Fitting a minibinder to a calcineurin-like phosphoesterase

The surface covered by this binder was made mostly of loops, with a mix of hydrophobic and charged side chains. It belonged to a calcineurin-like phosphoesterase domain-containing protein from Paracoccaceae, and the binder was a 64-residue chain with two helices joined by a loop.

Target sequence: MANQTDGHRIYAIGDIHGCLDELTRVQKNIRQDLKNRPHPNPVTIYLGDFIDRGPDSRGVIDNLIAQDAAPNHTHMLFGNHDEMLLTYLKDATIPIRPNGPKINKIHWLHELGGGAETLRSYGVNGASFENPSAKQGEFIAALPDTHLQFFTNLELYIRLGSYLFVHAGINPDVALKDQTQDDLIWMREPFLSSDKDHGFTVVHGHTPVHAVENHGNRIAIDTGAVFGRYLSCLVLEDTDQSLLTDDGLKPCPPR

Starting binder: MKKEMLEELQFIYDLQSDAYFGIEAWLERNGGEEEGVKEKLRRIEKLSKEFLDYSKEVVEKHFQ

Backbone model:
Amino acid sequence: MANQTDGHRIYAIGDIHGCLDELTRVQKNIRQDLKNRPHPNPVTIYLGDFIDRGPDSRGVIDNLIAQDAAPNHTHMLFGNHDEMLLTYLKDATIPIRPNGPKINKIHWLHELGGGAETLRSYGVNGASFENPSAKQGEFIAALPDTHLQFFTNLELYIRLGSYLFVHAGINPDVALKDQTQDDLIWMREPFLSSDKDHGFTVVHGHTPVHAVENHGNRIAIDTGAVFGRYLSCLVLEDTDQSLLTDDGLKPCPPR
Amino acid sequence: MKKEMLEELQFIYDLQSDAYFGIEAWLERNGGEEEGVKEKLRRIEKLSKEFLDYSKEVVEKHFQ
Repeated sequence: MANQTDGHRIYAIGDIHGCLDELTRVQKNIRQDLKNRPHPNPVTIYLGDFIDRGPDSRGVIDNLIAQDAAPNHTHMLFGNHDEMLLTYLKDATIPIRPNGPKINKIHWLHELGGGAETLRSYGVNGASFENPSAKQGEFIAALPDTHLQFFTNLELYIRLGSYLFVHAGINPDVALKDQTQDDLIWMREPFLSSDKDHGFTVVHGHTPVHAVENHGNRIAIDTGAVFGRYLSCLVLEDTDQSLLTDDGLKPCPPR
Repeated sequence: MKKEMLEELQFIYDLQSDAYFGIEAWLERNGGEEEGVKEKLRRIEKLSKEFLDYSKEVVEKHFQ
């Protein structure tokens, strides 16, 4: 029941999806919190899905690269939308989730994928899922090498104290060492409905919720920023769990 | 074949669930605060989940 953060104060941030204004607001709140309550070992963990759908995916990546001045203070996790970009770079014709269900024909550039918004943020306009290869070369040329490095260096998960940080979740039926990338970045059920005690608390995004949810064995923090709601910042320190807002810290909902 | 079918059913539901969340969020932004509308959307999502569970039972019973 008590949650330890291994001597860190952890700021965990949900799905950004190109919402640069929300990202900068949360980062400003983090800076203010650290000024008000100094801590020797702060860590910021971004849960992935940095791009797609929202107005400024390129701007989000620029921002995050600039924040990564000290790797031991910042972790960037791999989301399923981050996979879609890398899949498109490799072969523009492959649908999203290439290792997923065979029925899936959804392409990254389809409205459901949100990749057209990402290409537009890099100045590549007119991309269409009906002819997905047409703009691939333009996008490859427009994508800075530092941005490609950013995506290829994203981490699948981070263990820190009594917490596991991951984009989507875990398969509750297998040990952590046997989890697949597909599960870690695409999971919903049976993880979301599971009451299993994993031996750690899973902090995750991916599945949107109307407000941060604390289920005891997991904390869901994707509060739908790109849908016009807000970007959540969970603060974990020793056994304390809080939400960082414009008005300062609020208690995280109890189980 | 059974495992793949169950995964396909789950994937279809996951797409529907995201759509229901997006519609509710859109309504909140555009003044759709009528209590009955949000309740109906959540009922539709609940029924979709129940149908998913039923569909999985059918697959479990009739396929290998």

All structures, and all verdicts on whether binding rose, fell or held, came from computation rather than measurement. Each variant made two swaps in the working design, the best binder up to that point, and was compared with it.

1. L to M at position 15 and F to V at position 21, both in the first helix, gave a poorer predicted binder. The binder's L15 had rested on target I106, while its F21 lay against target P208, V209, H210, G224, F227 and R229. The variant had no reliable pose, perhaps because valine was too small to cover that patch.

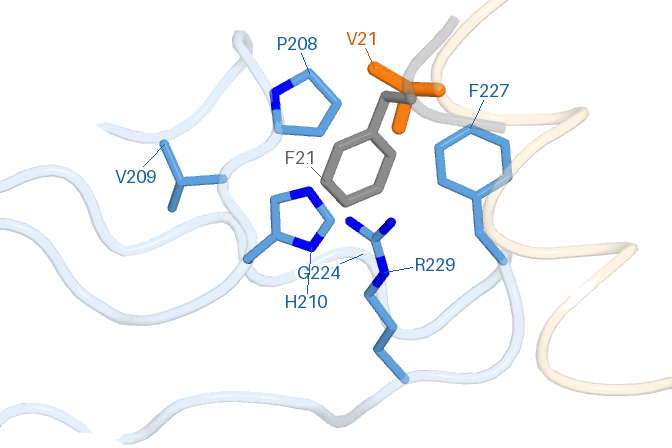
F to V at position 21 beside target P208, H210, F227 and R229, with the old side chain gray, the new one orange and target residues blue. The close-ups each come from a single predicted structure, whose polar contacts are dashed; the discussion ignores those that don't recur across predictions.

2. With E to R at position 8 and E to Q at position 28, predicted affinity fell. Binder E8 had leaned on target P101 and I103, and binder E28 had formed a salt bridge with target R229. No trustworthy complex emerged, but both swaps removed negative charge near basic target residues.

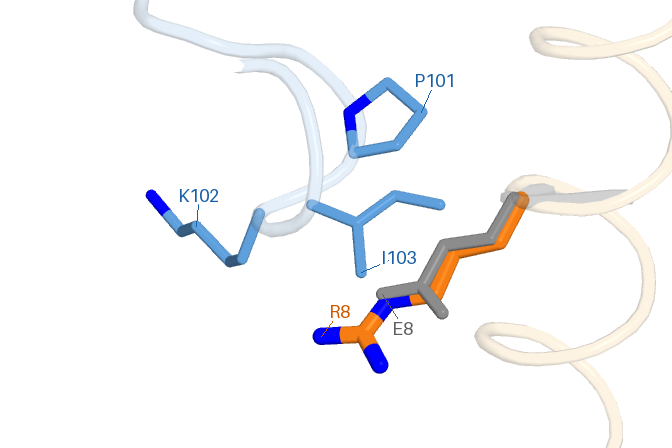
E to R at position 8, with target P101, K102 and I103.

3. Computed binding went down sharply with E to R at position 24 and E to I at position 28. The old glutamates had hydrogen-bonded to target H210 and paired with target R229. The new placement was uncertain, though an arginine near R229 could have brought repulsion, and isoleucine offered no compensating charge.

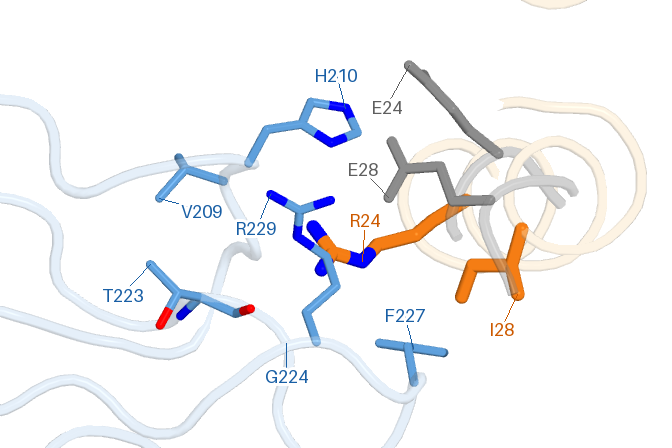
E to R at position 24 and E to I at position 28, overlaid on the earlier pose near target H210, F227 and R229.

4. A to E at position 19 and E to M at position 50 made a far better predicted binder, which became the working design. Neither old residue had held steady contact with the target. Now both reached target L112, and M50, on the second helix, also met target H110. Elsewhere, binder S17 gained a hydrogen bond to target R188, binder E57 paired with target K105, and binder V58 settled on target I103. Methionine's flexible, nonpolar chain plausibly suited the leucine, but the swaps were never tested separately.

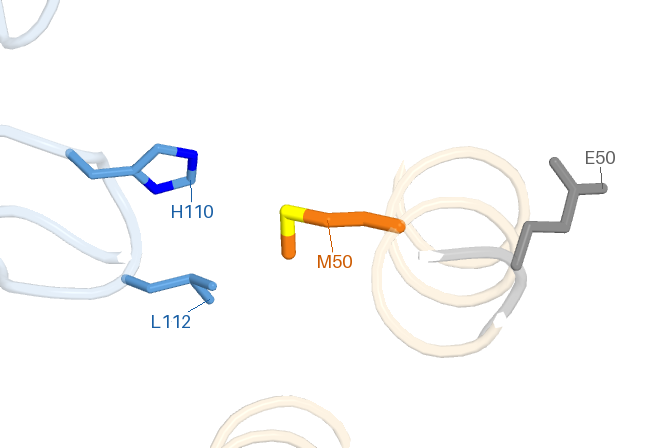
E to M at position 50 by target H110 and L112, with the old binder overlaid on the new pose.

5. The modelled interaction got much weaker after E to V at position 8 and M to P at position 50. With no dependable pose, the old contacts with target P101, I103, H110 and L112 could not be followed. Proline probably disrupted the second helix as well as removing methionine's reach.

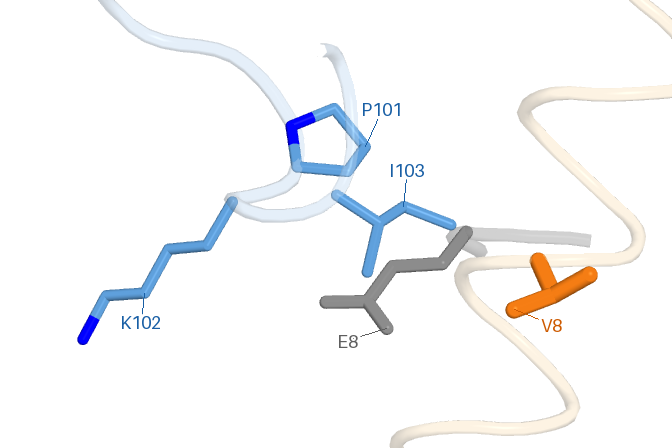
E to V at position 8, near target P101, K102 and I103.

6. G to D at position 22 and V to T at position 58 lowered predicted affinity steeply. Where glycine had only grazed target F227, aspartate pressed against it, likely an awkward place for a charge. The more polar threonine lost valine's contact with target I103. The binder's S17 also let go of target R188, and its M50 left target H110.

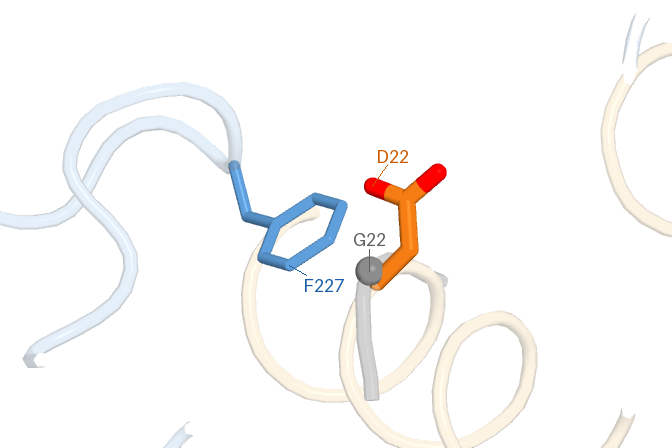
G to D at position 22, next to target F227.

7. The variant with I to L at position 12 and A to I at position 25 was predicted to bind more weakly. Position 12 made no lasting contact in either form. Alanine had fitted against target F227 and R229, whereas isoleucine kept only R229. Binder F21 and E28 both lost that arginine, suggesting that the extra bulk crowded them out.

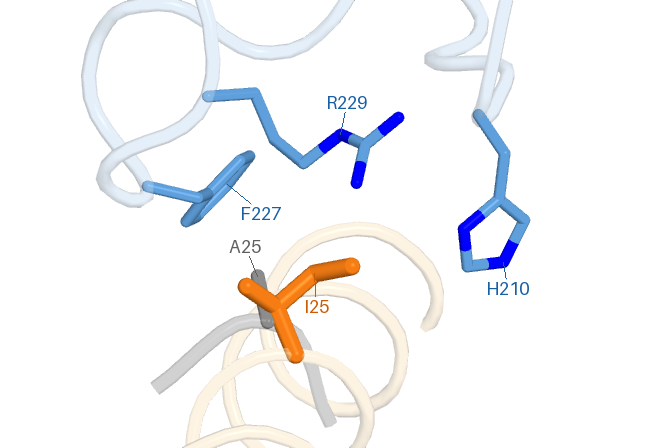
A to I at position 25, among target H210, F227 and R229.

8. F to Y at position 11 and E to V at position 24 sent computed binding down. Phenylalanine had nestled against target I96, R97, P101 and W186. Tyrosine added a hydrogen bond to target N104 but left I96, and position 24 was marginal before and after. The binder's links from S17 to target R188 and from E57 to target K105 vanished, so the new bond may have come at the cost of a shifted fit.

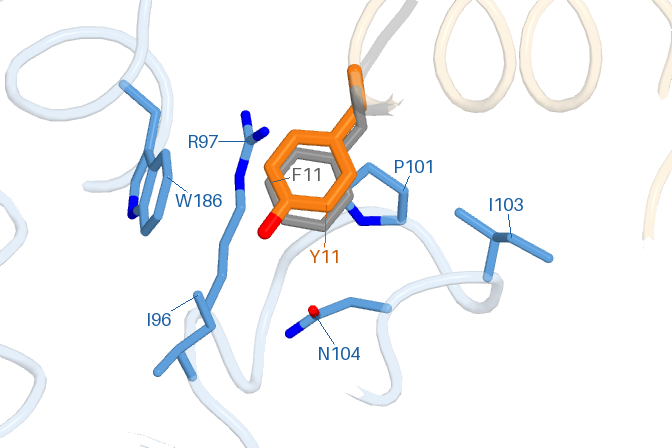
F to Y at position 11, with target I96, R97, P101, N104 and W186.

9. Predicted affinity stayed about level with Q to R at position 10 and Y to F at position 54. Arginine lay more fully against target E189, without forming a salt bridge. Phenylalanine kept tyrosine's contact with target I106 but dropped target K105. These modest changes may have cancelled out, and neither was kept.

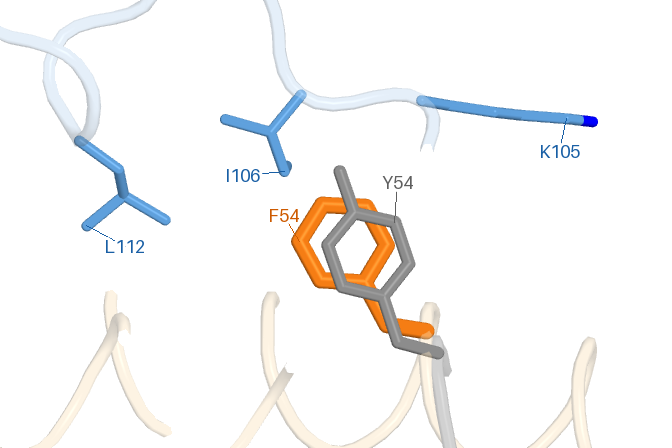
Y to F at position 54, near target K105, I106 and L112.

10. E to S at position 28 and V to A at position 58 weakened the modelled interaction. Serine reduced the salt bridge with target R229 to a hydrogen bond, and alanine seemed too short to reach target I103. Binder E8 gained hydrogen bonds to the target backbone at K102 and I103, but contacts with target R188, H110 and K105 were lost.

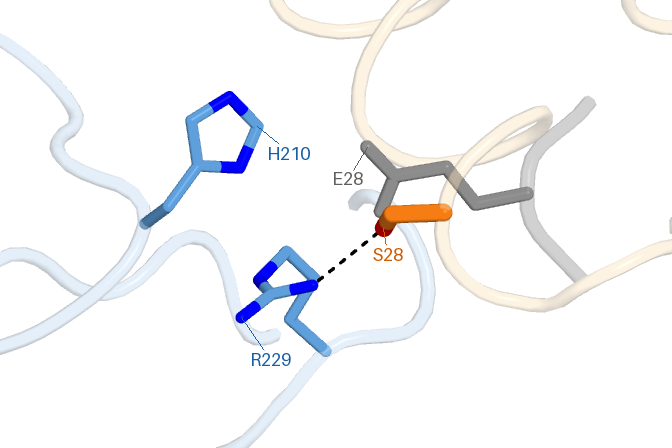
E to S at position 28, beside target H210 and R229.

11. A much poorer predicted binder came from S to D at position 17 and R to E at position 43. Serine had hydrogen-bonded to target R188, and arginine had formed a salt bridge with target E111. The pose became unreliable. Aspartate might seem a natural partner for R188, but the other swap likely set like charges against each other at E111.

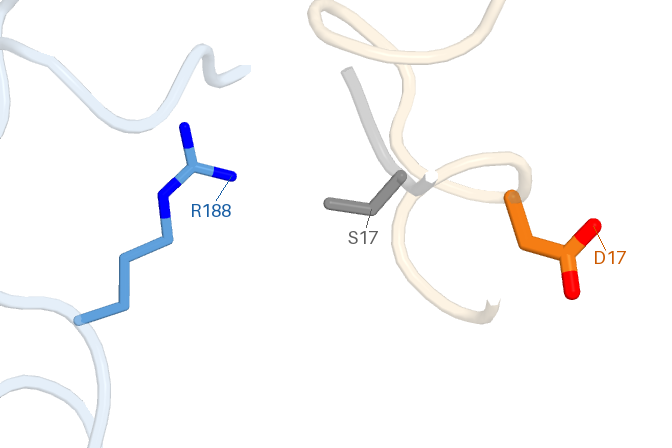
S to D at position 17, overlaid on the earlier pose by target R188.

12. With G to P at position 31 and Y to F at position 54, computed binding went down. Position 31, in the binder's loop, had no steady target contact either way. The ring at 54 moved from target K105 and I106 to I103, while binder E39 came close to the like-charged target E111. Since F54 was tolerated in variant 9, a stiffer loop that repositioned the helices was a plausible cause.

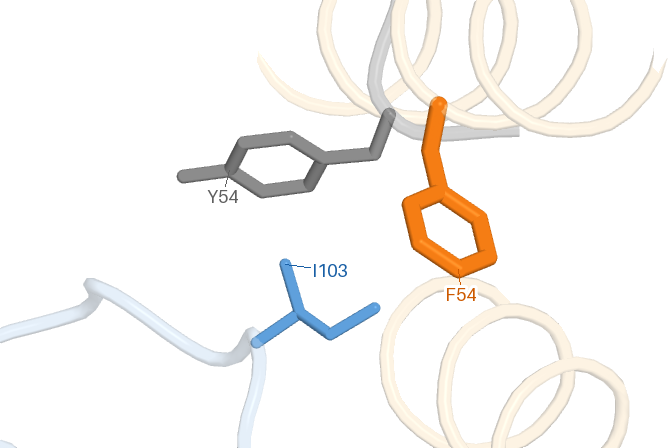
Y to F at position 54 near target I103, with the old binder overlaid on the new pose.

13. Predicted affinity dropped heavily for E to L at position 8 and L to F at position 15. Binder E8 had sat on target P101 and I103, and binder L15 had only brushed target I96 and I106. A larger ring may not have fitted there, but without a credible pose the contacts could not explain the loss.

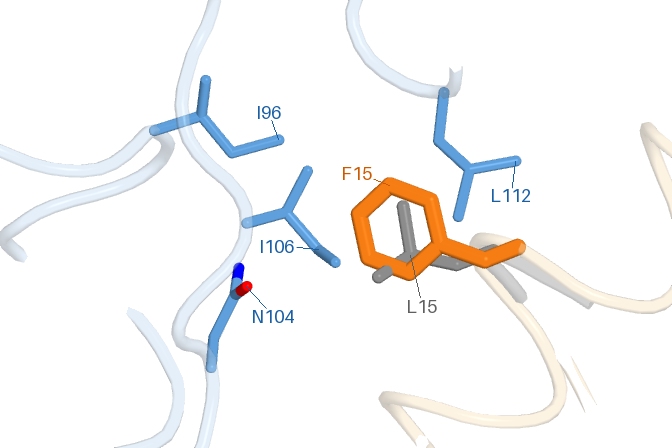
L to F at position 15, among target I96, N104, I106 and L112.

14. D to E at position 18 and E to N at position 19 were together predicted to bind more weakly. The longer acid kept its salt bridge with target R188 and added another with target R53, and asparagine still touched target L112. However, binder D14 and S17 lost their hydrogen bonds to R188, suggesting that the shorter aspartate had better suited that network.

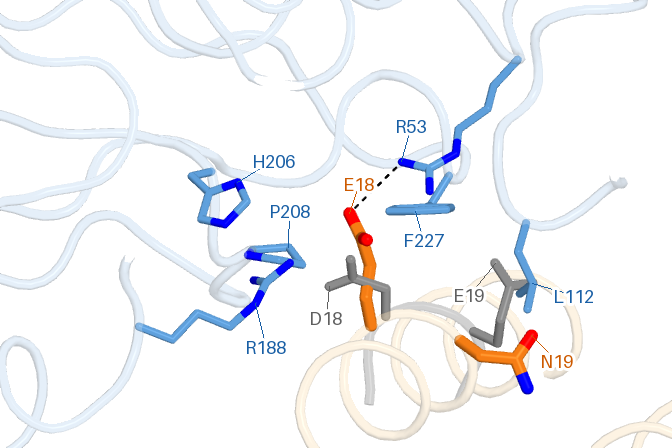
D to E at position 18 and E to N at position 19, with target R53, L112 and R188.

15. Y to T at position 54 and V to S at position 58 left the modelled interaction far weaker. Tyrosine had covered target K105 and I106, and valine had touched target I103. No convincing pose remained, probably because small polar side chains supplied too little surface for the isoleucines.

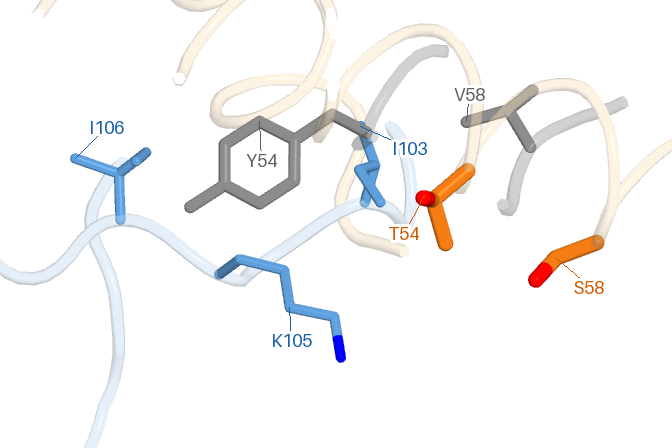
Y to T at position 54 and V to S at position 58, overlaid on the earlier pose by target I103, K105 and I106.

16. Computed binding plunged with E to A at position 8 and F to D at position 21, and the binder's placement became doubtful. Alanine shortened the side chain facing target P101 and I103. Aspartate replaced the ring lying across target P208, V209, H210, F227 and R229, where a small, charged group was probably a poor match.

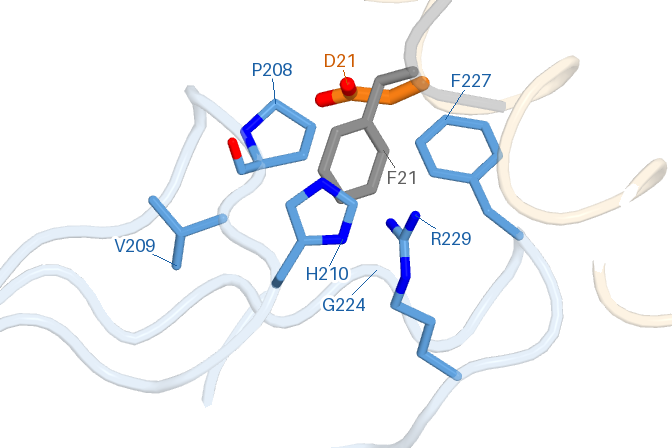
F to D at position 21, facing target P208, V209, H210, F227 and R229.

17. R to A at position 29 and Y to F at position 54 raised predicted affinity, and both were carried forward. Alanine gave up arginine's contact with target G228, and phenylalanine stayed on target I106 while leaving K105. Binder M50 now also touched target E111 and binder K61 hydrogen-bonded to the backbone of target K102, though binder V58 left target I103. Given F54's mixed history, removing a positive charge near target R229 may have helped, but neither swap was isolated.

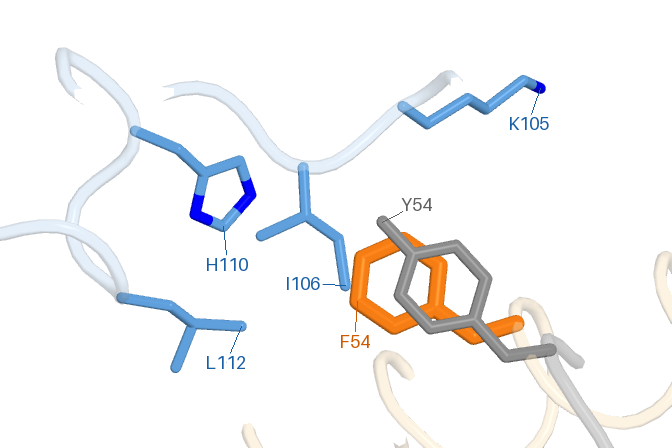
Y to F at position 54, with target K105, I106, H110 and L112.

Variant 17 was the best design overall, a far better predicted binder than the start, with a confidently modelled interface. It carried E19, A29, M50 and F54.

Final binder: MKKEMLEELQFIYDLQSDEYFGIEAWLEANGGEEEGVKEKLRRIEKLSKMFLDFSKEVVEKHFQ

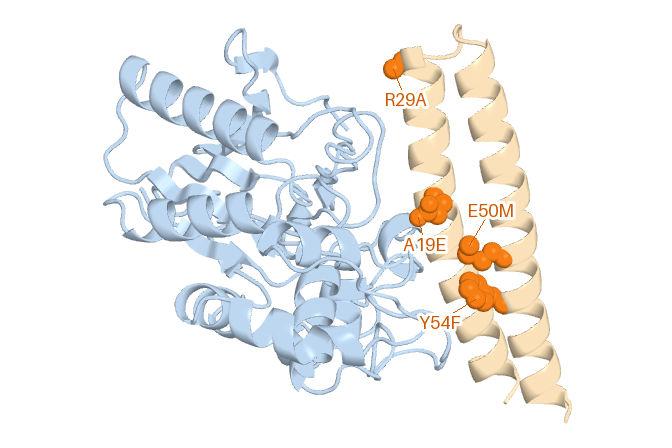
The whole final complex, with the target pale blue, the binder pale orange and side chains that differ from the start as orange spheres.

Because the swaps came in pairs, the lessons for single positions remained inferences. On the first helix, the predictions favored phenylalanine at 11 against target I96, P101 and W186, and at 21 across the patch around target P208 and F227. They favored D14, S17 and D18 around target R188, an acid at 28 for target R229, and glutamates at 8, 19 and 24. On the second helix, they favored methionine at 50 by target L112, an aromatic ring at 54 on target I106, basic residues at 43 and 46 for target E111, and an acid at 57 for target K105.

The predictions argued against shrinking the rings, enlarging positions 22 and 25, reversing paired charges, and putting proline in the second helix or the loop. A new hydrogen bond or salt bridge was no guarantee of better computed binding when existing ones were lost alongside it.